# Editing a nanobody against a Bacteroidota DUF3124 protein

The target is a DUF3124 domain-containing protein from Bacteroidota, possibly just one domain of it: MRSFVLLLIFAVVSCTEHKDVNTLSTVNWDKRSVGFKIPDSLKAGKTYLSVYSQVYSQSEHTTHDLTATINMRNTSSTDTLYIIKAEYFNTVGKSIRNYAKKPIYIAPMESVAIVIDEHNKEGGTGGNFIFNWKISKLSSNPLFEGVFISTKGQQGLSFVTQGKVID

The starting nanobody, numbered sequentially rather than by an antibody scheme: EVQLVESGGGVVQPGGSLRLSCAASGFTIEDYKMYWYRQAAGIERELIASIMVLGHKDYVDSVKGRFTISRDNSENTMYLQMNSLRAEDTGLYYCAAYDPDSDDPLDLYWGQGTLVTVSS

In silico complex, binder last:
């Protein structure tokens, strides 16, 4: 009597979890925030990164949705990287959101990822990131890269973009 | 009530060492961002060391390799080990804490400070 009802409940939950488990834990921005004024004496820089929520396929009227992984990499083995701004813009240059509402740290040789789910189409086919960052004057510049994946159907599509220091 | 009490300051010769303590009450230091600031005469208070909730430590260049921030969660106490002290390290040393749930980046809790004098 109770066993039959429990089996039905478990079966329904199991089916929905299989199809819809696509949400991942995001960066804990509050725990990464620094809580102090970043010194003016640090070297400041700006990096642009091209980002794709979609790519054209077959025609200008057909696109594939992508999962985007945006890696922010501290290339220093000794010094802290500070991210002052991590702002995402859509294809027409409209700001979508700033992921670093407060300055955050990235530890030596650490990588922190922003994941944009495949159902999130806000960026379109020509999205953009701007990163404002600060490092010790003797430290090496950070590296920003995008990794884009579609696993829809049996075909896989993956490619990377690399950030370009612009200031 | 949140309280931070610094201790361990004193007079020391150049090249000497001191260990500062910051005893915390009213919160668990493991859950807070914790800082050491110092203030020399005629200068604004400056951040010198930090330890984040996730354990990341950082230092200003002038103290890197000489100072070490740490915490003992069982004693609810933060420390600053200061080695190879120099005359320019003289000043009033403050511990500070930042609630990670706060929306105001200037909403710090402060201790009263402990004086460090480095002189021959």
């Amino acid at each position: 009597m109770r066993s039959f009802v429990l089996l039905l409940i478990f079966a329904v939950v199991s089916c929905t979890e299989h199809k819809d488990v696509n949400t991942l834990s995001t960066v804990n921005w509050d725990k990464r925030s620094v809580g102090f004024k970043i010194p003016d004496s640090l070297k400041a820089g700006k990096t642009y990164l091209s980002v794709y929520s979609q790519v054209y396929s077959q025609s200008e009227h057909t696109t594939h949705d992508l999962t985007a992984t945006i890696n922010m990499r501290n290339t220093s083995s000794t010094d802290t990287l500070y991210i002052i701004k991590a702002e995402y813009f859509n294809t027409v240059g409209k700001s979508i959101r700033n992921y670093a509402k407060k300055p955050i740290y990235i530890a030596p040789m650490e990588s922190v990822a922003i994941v944009i789910d495949e159902h999130n189409k806000e960026g379109g086919t020509g999205g953009n990131f701007i990163f404002n960052w600060k490092i010790s004057k003797l430290s090496s510049n950070p590296l920003f890269e995008g990794v884009f994946i579609s696993t829809k159907g049996q075909q896989g599509l993956s490619f990377v973009t690399q950030g370009k220091v612009i200031d | 009530e949140v309280q931070l009490v610094e201790s361990g300051g004193g007079v020391v010769q150049p090249g000497g060492s001191l260990r500062l303590s910051c005893a915390a009450s009213g919160f668990t230091i493991e859950d807070y961002k914790m800082y050491w600031y110092r203030q020399a005469a005629g200068i604004e208070r400056e951040l010198i060391a930090s330890i984040m909730v996730l354990g990341h430590k950082d230092y200003v260049d002038s103290v890197k390799g000489r100072f070490t921030i740490s915490r003992d969660n069982s004693e609810n106490t933060m420390y600053l080990q200061m080695n190879s002290l120099r005359a320019e390290d003289t000043g009033l040393y403050y511990c500070a804490a930042y609630d990670p749930d706060s929306d105001d980046p200037l909403d710090l809790y402060w201790g009263q400070g402990t004086l460090v004098t480095v002189s021959s």

All structures and binding effects described here are computed predictions, not measurements.

## 1. M52F

Binder M52, in CDR2, rests against target V34, F36 and Y105. With phenylalanine there, the mutant is predicted to bind far more weakly, so the starting design remains the parent sequence. No reliable pose emerges; a rigid ring may not fit where flexible methionine does.

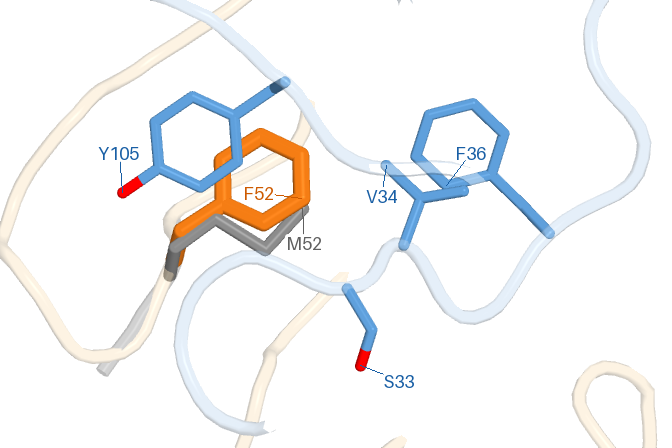
M52F beside target S33, V34, F36 and Y105, with the old side chain gray, the new one orange and target residues blue. The close-ups each come from a single predicted structure, whose polar contacts are dashed; the text follows the consensus of the predictions, so the two can differ.

## 2. Y35R and D58R

Y35 in CDR1 hydrogen-bonds to the backbone of target V34 and G35 and lies against G35 and F36. D58 in CDR2 hydrogen-bonds to target T80 and Y82. The double mutant underperforms badly in silico and is dropped. It has no dependable pose. Long cationic side chains may suit these uncharged partners poorly, though neither edit is isolated.

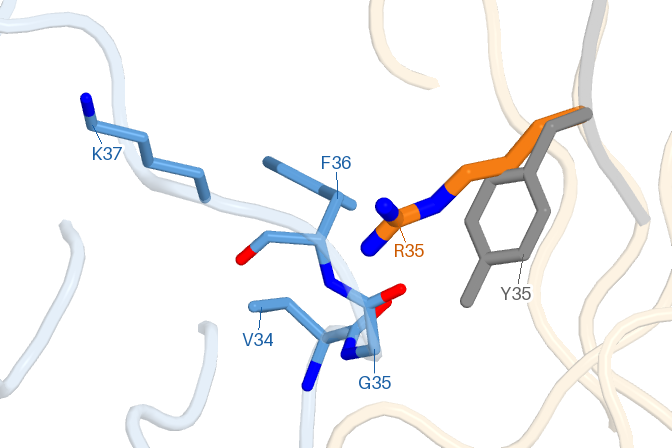
Y35R laid onto the parent sequence's pose, with target V34, G35, F36 and K37.

## 3. L108N

L108 in CDR3 only grazes target G35. Asparagine here is expected to enhance affinity greatly, and L108N enters the parent sequence. N108 also makes only slight contact with that glycine, but binder L106 now settles against target F36. The benefit may be indirect, through how CDR3 sits.

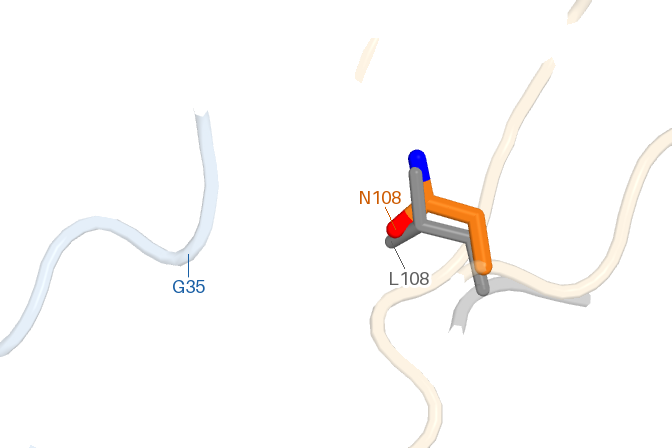
L108N next to target G35.

## 4. D58I

Isoleucine replaces the binder aspartate that hydrogen-bonds to target T80 and Y82. Predicted binding is about the same, and the parent sequence stays. I58 nestles against target F36, T80 and Y82, while binder H56 loses its packing against T80. Nonpolar contact plausibly makes up for the lost hydrogen bonds.

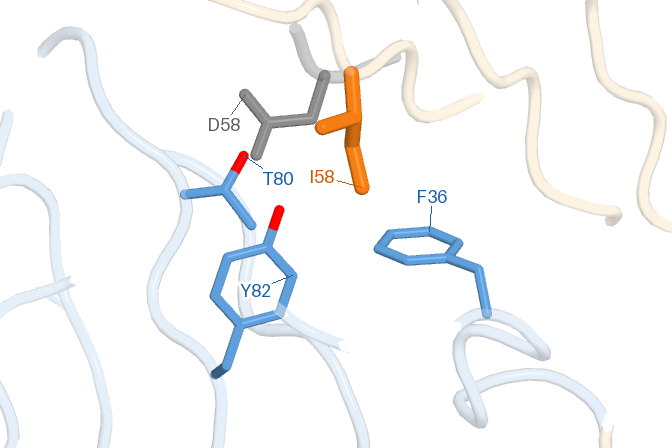
D58I among target F36, T80 and Y82.

## 5. M52L and N108Q

Binder M52 contacts target V34, F36 and Y105, and binder N108 brushes target G35. This mutant is expected to be a far weaker binder and is set aside. It cannot be placed reliably on the target. Branched leucine may fit poorly at 52, but the longer amide at 108 could also contribute.

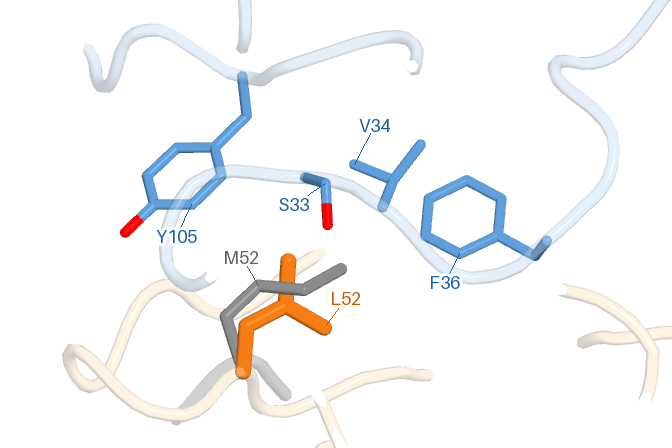
M52L with target S33, V34, F36 and Y105.

## 6. D58E and Y98Q

D58E lengthens the acid that bonds to target T80 and Y82, while Y98Q removes a CDR3 ring lying on target G35. Together they are predicted to diminish binding sharply, so neither is kept.

The pose shifts: E58 bonds only to T80, and Q98 hardly reaches G35. Binder Y35 loses its bond to target V34, binder K64 its salt bridge to target D79, and binder L106 its contact with target F36. New contacts with target R32 and K102 apparently fail to compensate.

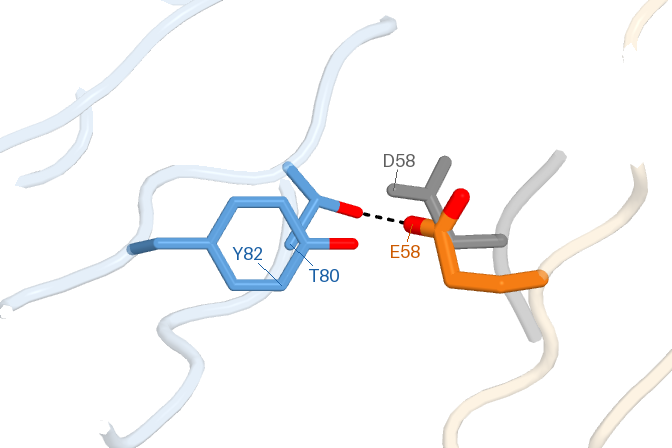
D58E facing target T80 and Y82.

## 7. Y35S and M52I

Binder Y35 bonds to the backbone of target V34 and G35, and both it and binder M52 touch target F36. In silico, the mutant underperforms by a wide margin and is discarded. No trustworthy pose is found. Losing the ring, adding a branched side chain at 52, or both could undermine the fit around F36.

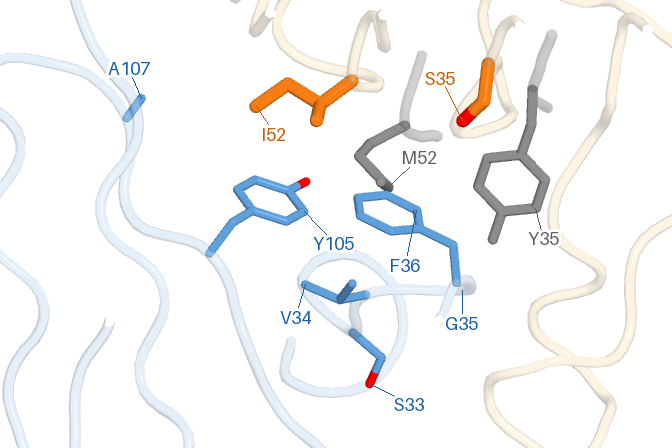
M52I and Y35S with target S33 through F36, Y105 and A107.

## 8. Y35M

This edit alone replaces the binder tyrosine that meets target F36 and the backbone of V34 and G35. Methionine is expected to reduce affinity severely, and the parent sequence keeps Y35. The pose is again uncertain. A flexible hydrophobic chain seems unable to stand in for the ring and its hydroxyl.

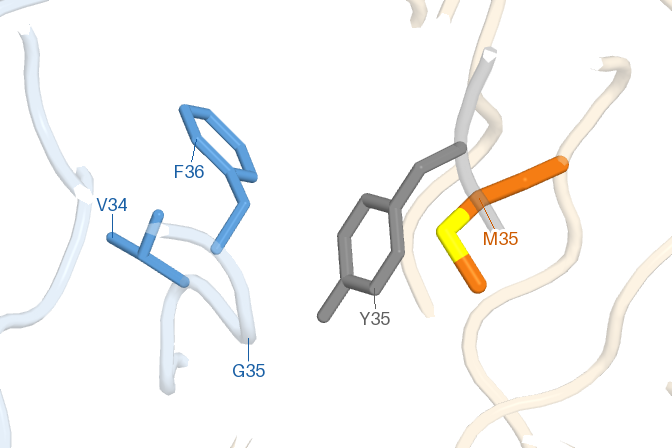
Y35M alongside target V34, G35 and F36.

## 9. D58T

Binder D58, the hydrogen-bond partner of target T80 and Y82, becomes a small neutral residue. Expected affinity hardly changes, and the edit is not adopted. T58 only skims target F36, T80 and Y82, while binder K33 and P105 gain contact with target K31 and K102, respectively. The aspartate's bonds look dispensable.

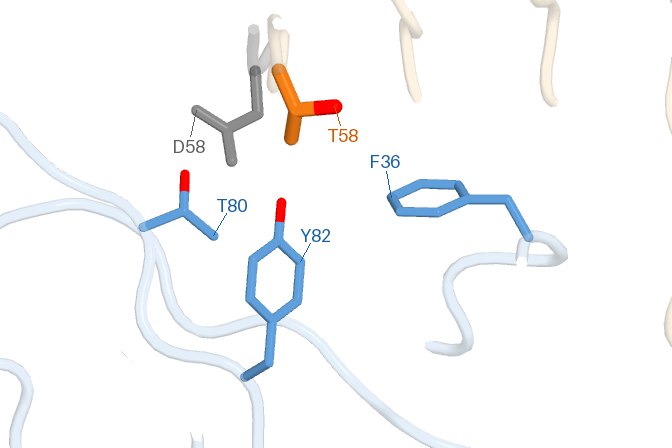
D58T near target F36, T80 and Y82.

## 10. S50G and D58L

In CDR2, S50 lightly touches target F36 and D58 bonds to target T80 and Y82. The mutant performs about like the parent sequence in silico and does not replace it.

G50 has no steady contact, and L58 leans on target F36, T80 and Y105. Binder H56 gains a bond to target Y105, but binder M52 loses target V34 and F36. The gains and losses may cancel.

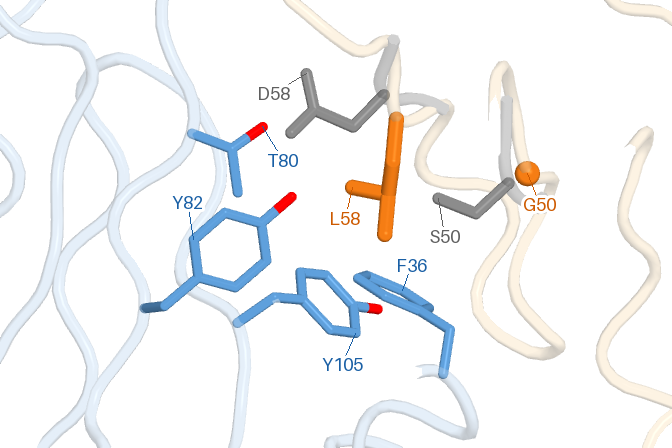
D58L and S50G with target F36, T80, Y82 and Y105.

## 11. K33N and P100V

K33 in CDR1 hydrogen-bonds to target S33 and the backbone of D30 and S33, whereas P100 in CDR3 has no steady partner. The mutant is predicted to bind more tightly and becomes the parent sequence, retaining L108N.

N33 keeps the S33 backbone bond. V100 sits against target D30 and K31, and its backbone bonds to target K102. Binder L54 also reaches target R32, although binder Y35 and D58 lose their bonds to target G35 and Y82, respectively. Replacing proline may let CDR3 engage the target's short helix, but the credit cannot be divided between the edits.

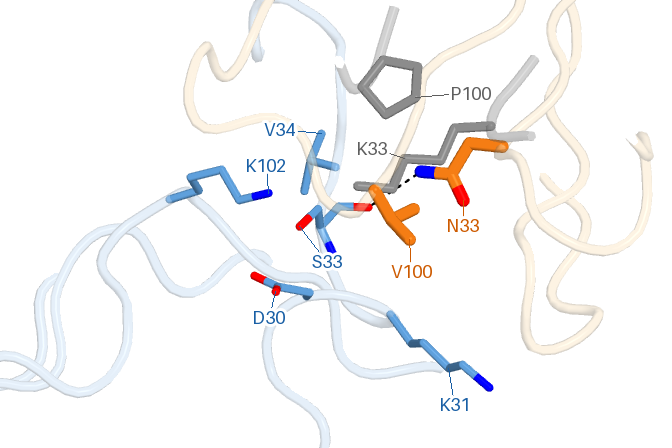
K33N and P100V with target D30, K31, S33, V34 and K102.

## 12. Y98Q and D101Y

Binder Y98 now lies on target G35 and bonds to target K102, while D101 in CDR3 sits near the like-charged target D30. The edits leave predicted binding essentially unchanged and are not kept.

Q98 still touches G35 and hydrogen-bonds to its backbone and to target S33, and Y101 rests on D30. Glutamine's polar contacts may substitute for the ring in this background.

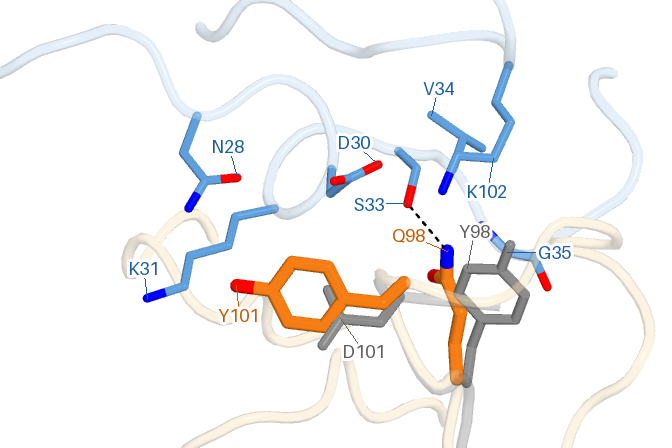
Y98Q and D101Y with target residues including D30, S33, G35 and K102.

## 13. Y98P

Proline replaces the binder tyrosine that contacts target G35 and K102. A much weaker binder is expected, so Y98 stays. P98 makes no lasting contact, and binder V100 loses its hold on target D30, K31 and K102. Proline's restricted backbone probably reshapes CDR3.

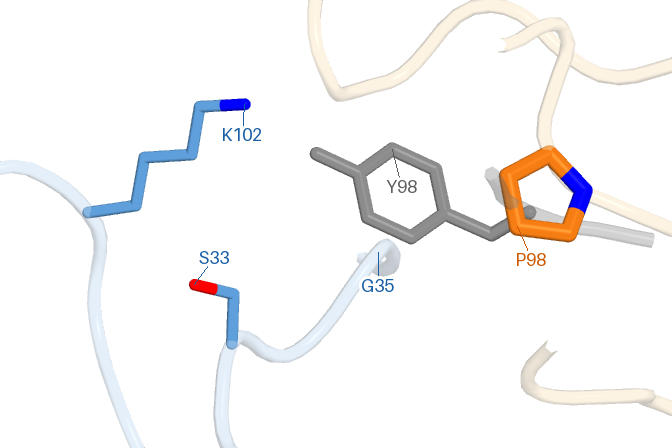
Y98P beside target S33, G35 and K102.

## 14. V53A and Y98Q

V53 in CDR2 touches target K31, and binder Y98 meets target G35 and K102. This mutant is predicted to bind about as tightly as the parent sequence, which stands.

A53 still reaches K31, Q98 again bonds to target S33 and G35, and binder D31 gains a salt bridge to target K31. Binder V100 loses its contact with that lysine. A smaller side chain seems adequate at 53, at least alongside Q98.

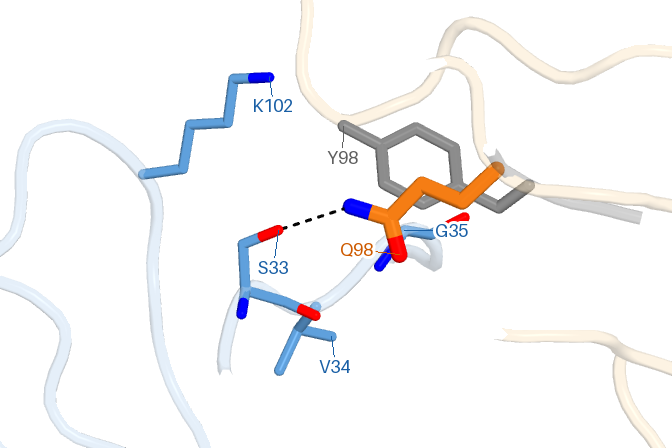
Y98Q with target S33, V34, G35 and K102.

## 15. N33M and L106F

Binder N33 bonds to the backbone of target S33, and L106 in CDR3 rests on target F36. The pair is expected to reduce affinity greatly and is dropped.

M33 trades the hydrogen bond for nonpolar contact with target V34 and F36, while F106 has no steady contact. The cost could come from losing the polar anchor, the leucine's fit, or both.

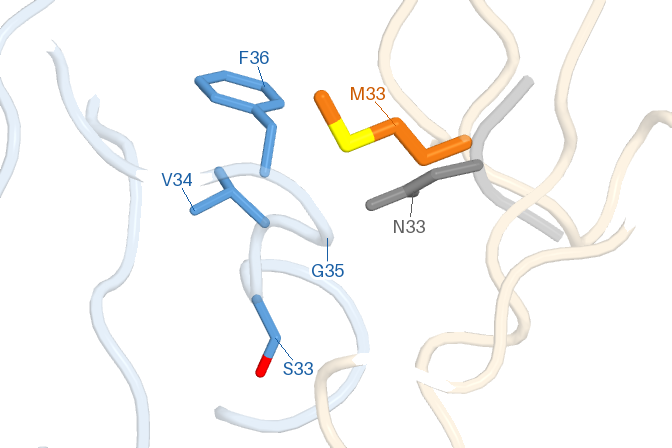
N33M along target S33, V34, G35 and F36.

## 16. L54F and Y98N

L54 in CDR2 lies against target K31 and R32, and binder Y98 contacts target G35 and K102. Far weaker binding is predicted, and the parent sequence is retained.

F54 merely brushes target R32, Y105 and E110, and binder H56 loses its contact with Y105. N98 bonds to target S33 and touches G35, but lacks glutamine's bond to the G35 backbone. Asparagine may be too short, or phenylalanine too bulky.

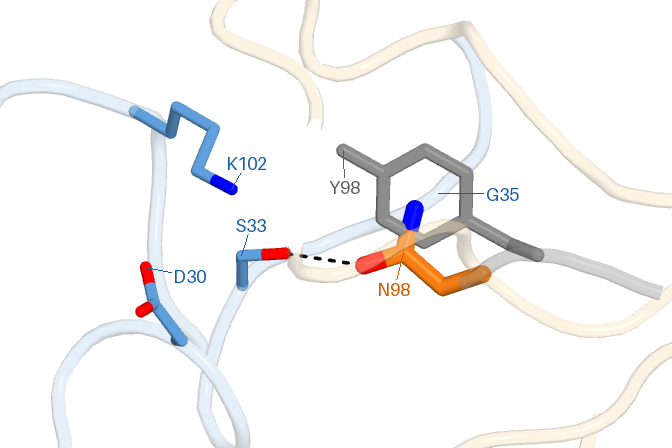
Y98N near target D30, S33, G35 and K102.

## 17. D101Y

On its own, this edit removes the binder's negative charge beside target D30. It is predicted neither to boost nor to diminish binding appreciably, and is not carried forward. Y101 rests on D30 and the backbone of binder V100 gains a bond to target S33, but binder N108 loses its bond to the backbone of target G35. Any repulsion was probably mild, or its relief is offset.

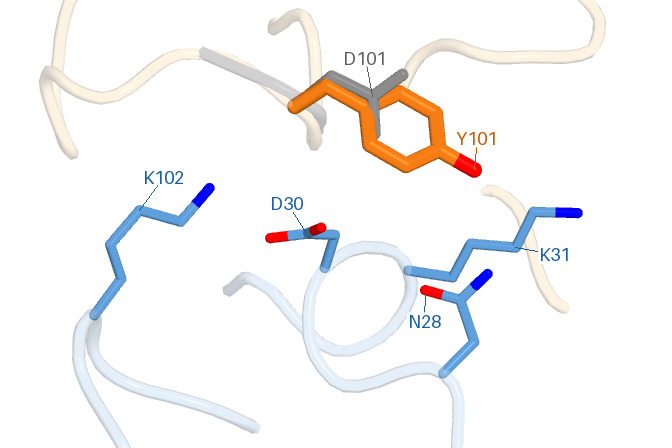
D101Y with target N28, D30, K31 and K102.

## 18. Y35F and L54F

Binder Y35 bonds to the backbone of target V34 and covers G35 and F36, while binder L54 touches target K31 and R32. The mutant underperforms in silico and is not kept.

Both phenylalanines preserve the packing, but F35 cannot make the hydrogen bond, and binder N33 picks up a bond to the V34 backbone. The decline is milder than with other edits at 35, suggesting that the ring matters most. The hydroxyl probably helps, though L54F clouds that inference.

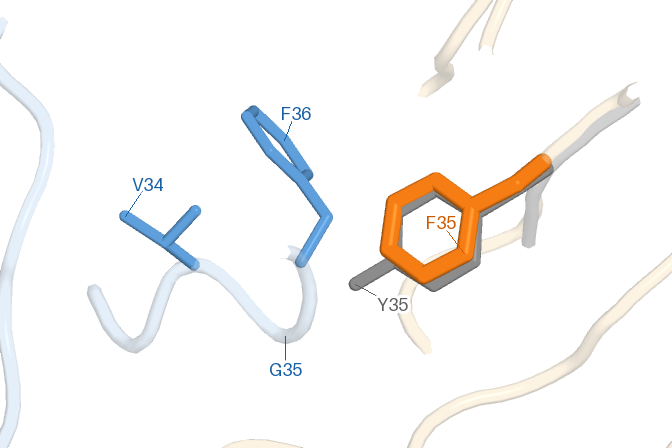
Y35F against target V34, G35 and F36.

## What the predictions favor

The best design overall is mutant 11, which carries K33N, P100V and L108N. It has a confidently modelled interface and far outperforms the starting nanobody in silico.

Its sequence: EVQLVESGGGVVQPGGSLRLSCAASGFTIEDYNMYWYRQAAGIERELIASIMVLGHKDYVDSVKGRFTISRDNSENTMYLQMNSLRAEDTGLYYCAAYDVDSDDPLDNYWGQGTLVTVSS

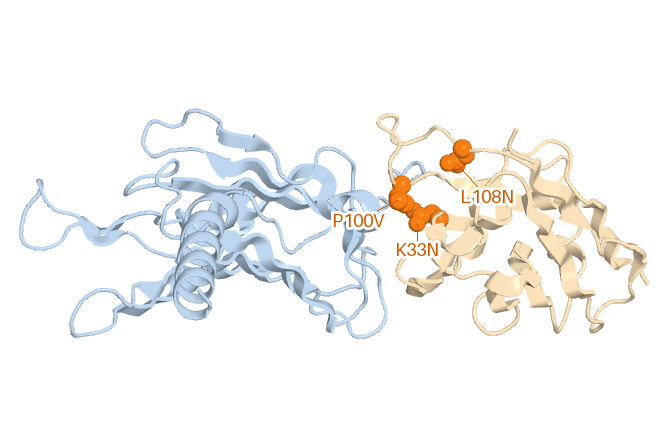
The whole final complex, with the target pale blue, the binder pale orange and the side chains of K33N, P100V and L108N as orange spheres.

The predictions favor a binder that hydrogen-bonds to the backbone of the target's S33 to G35 loop and surrounds F36 with nonpolar side chains. On the binder, that means tyrosine at 35, flexible methionine at 52, leucines at 47 and 106, and small amides at 33 and 108. Of the retained edits, only L108N was tested alone, and L47 was never varied.

Target D30 to R32 and K102 offer a second patch, met by aliphatic residues at binder 53, 54 and 100 and by the CDR3 backbone. Position 98 suits tyrosine, or apparently glutamine once N33 and V100 are present. Position 58 tolerates aspartate, isoleucine, threonine or leucine, and 101 accepts tyrosine, without a predicted gain.

The predictions argue most directly against phenylalanine at 52, losing the ring at 35 and proline at 98. Branched residues at 52, arginine or glutamate at 58, methionine at 33, asparagine at 98, glutamine at 108 and phenylalanine at 35, 54 or 106 are also suspect, although each was seen only alongside another edit.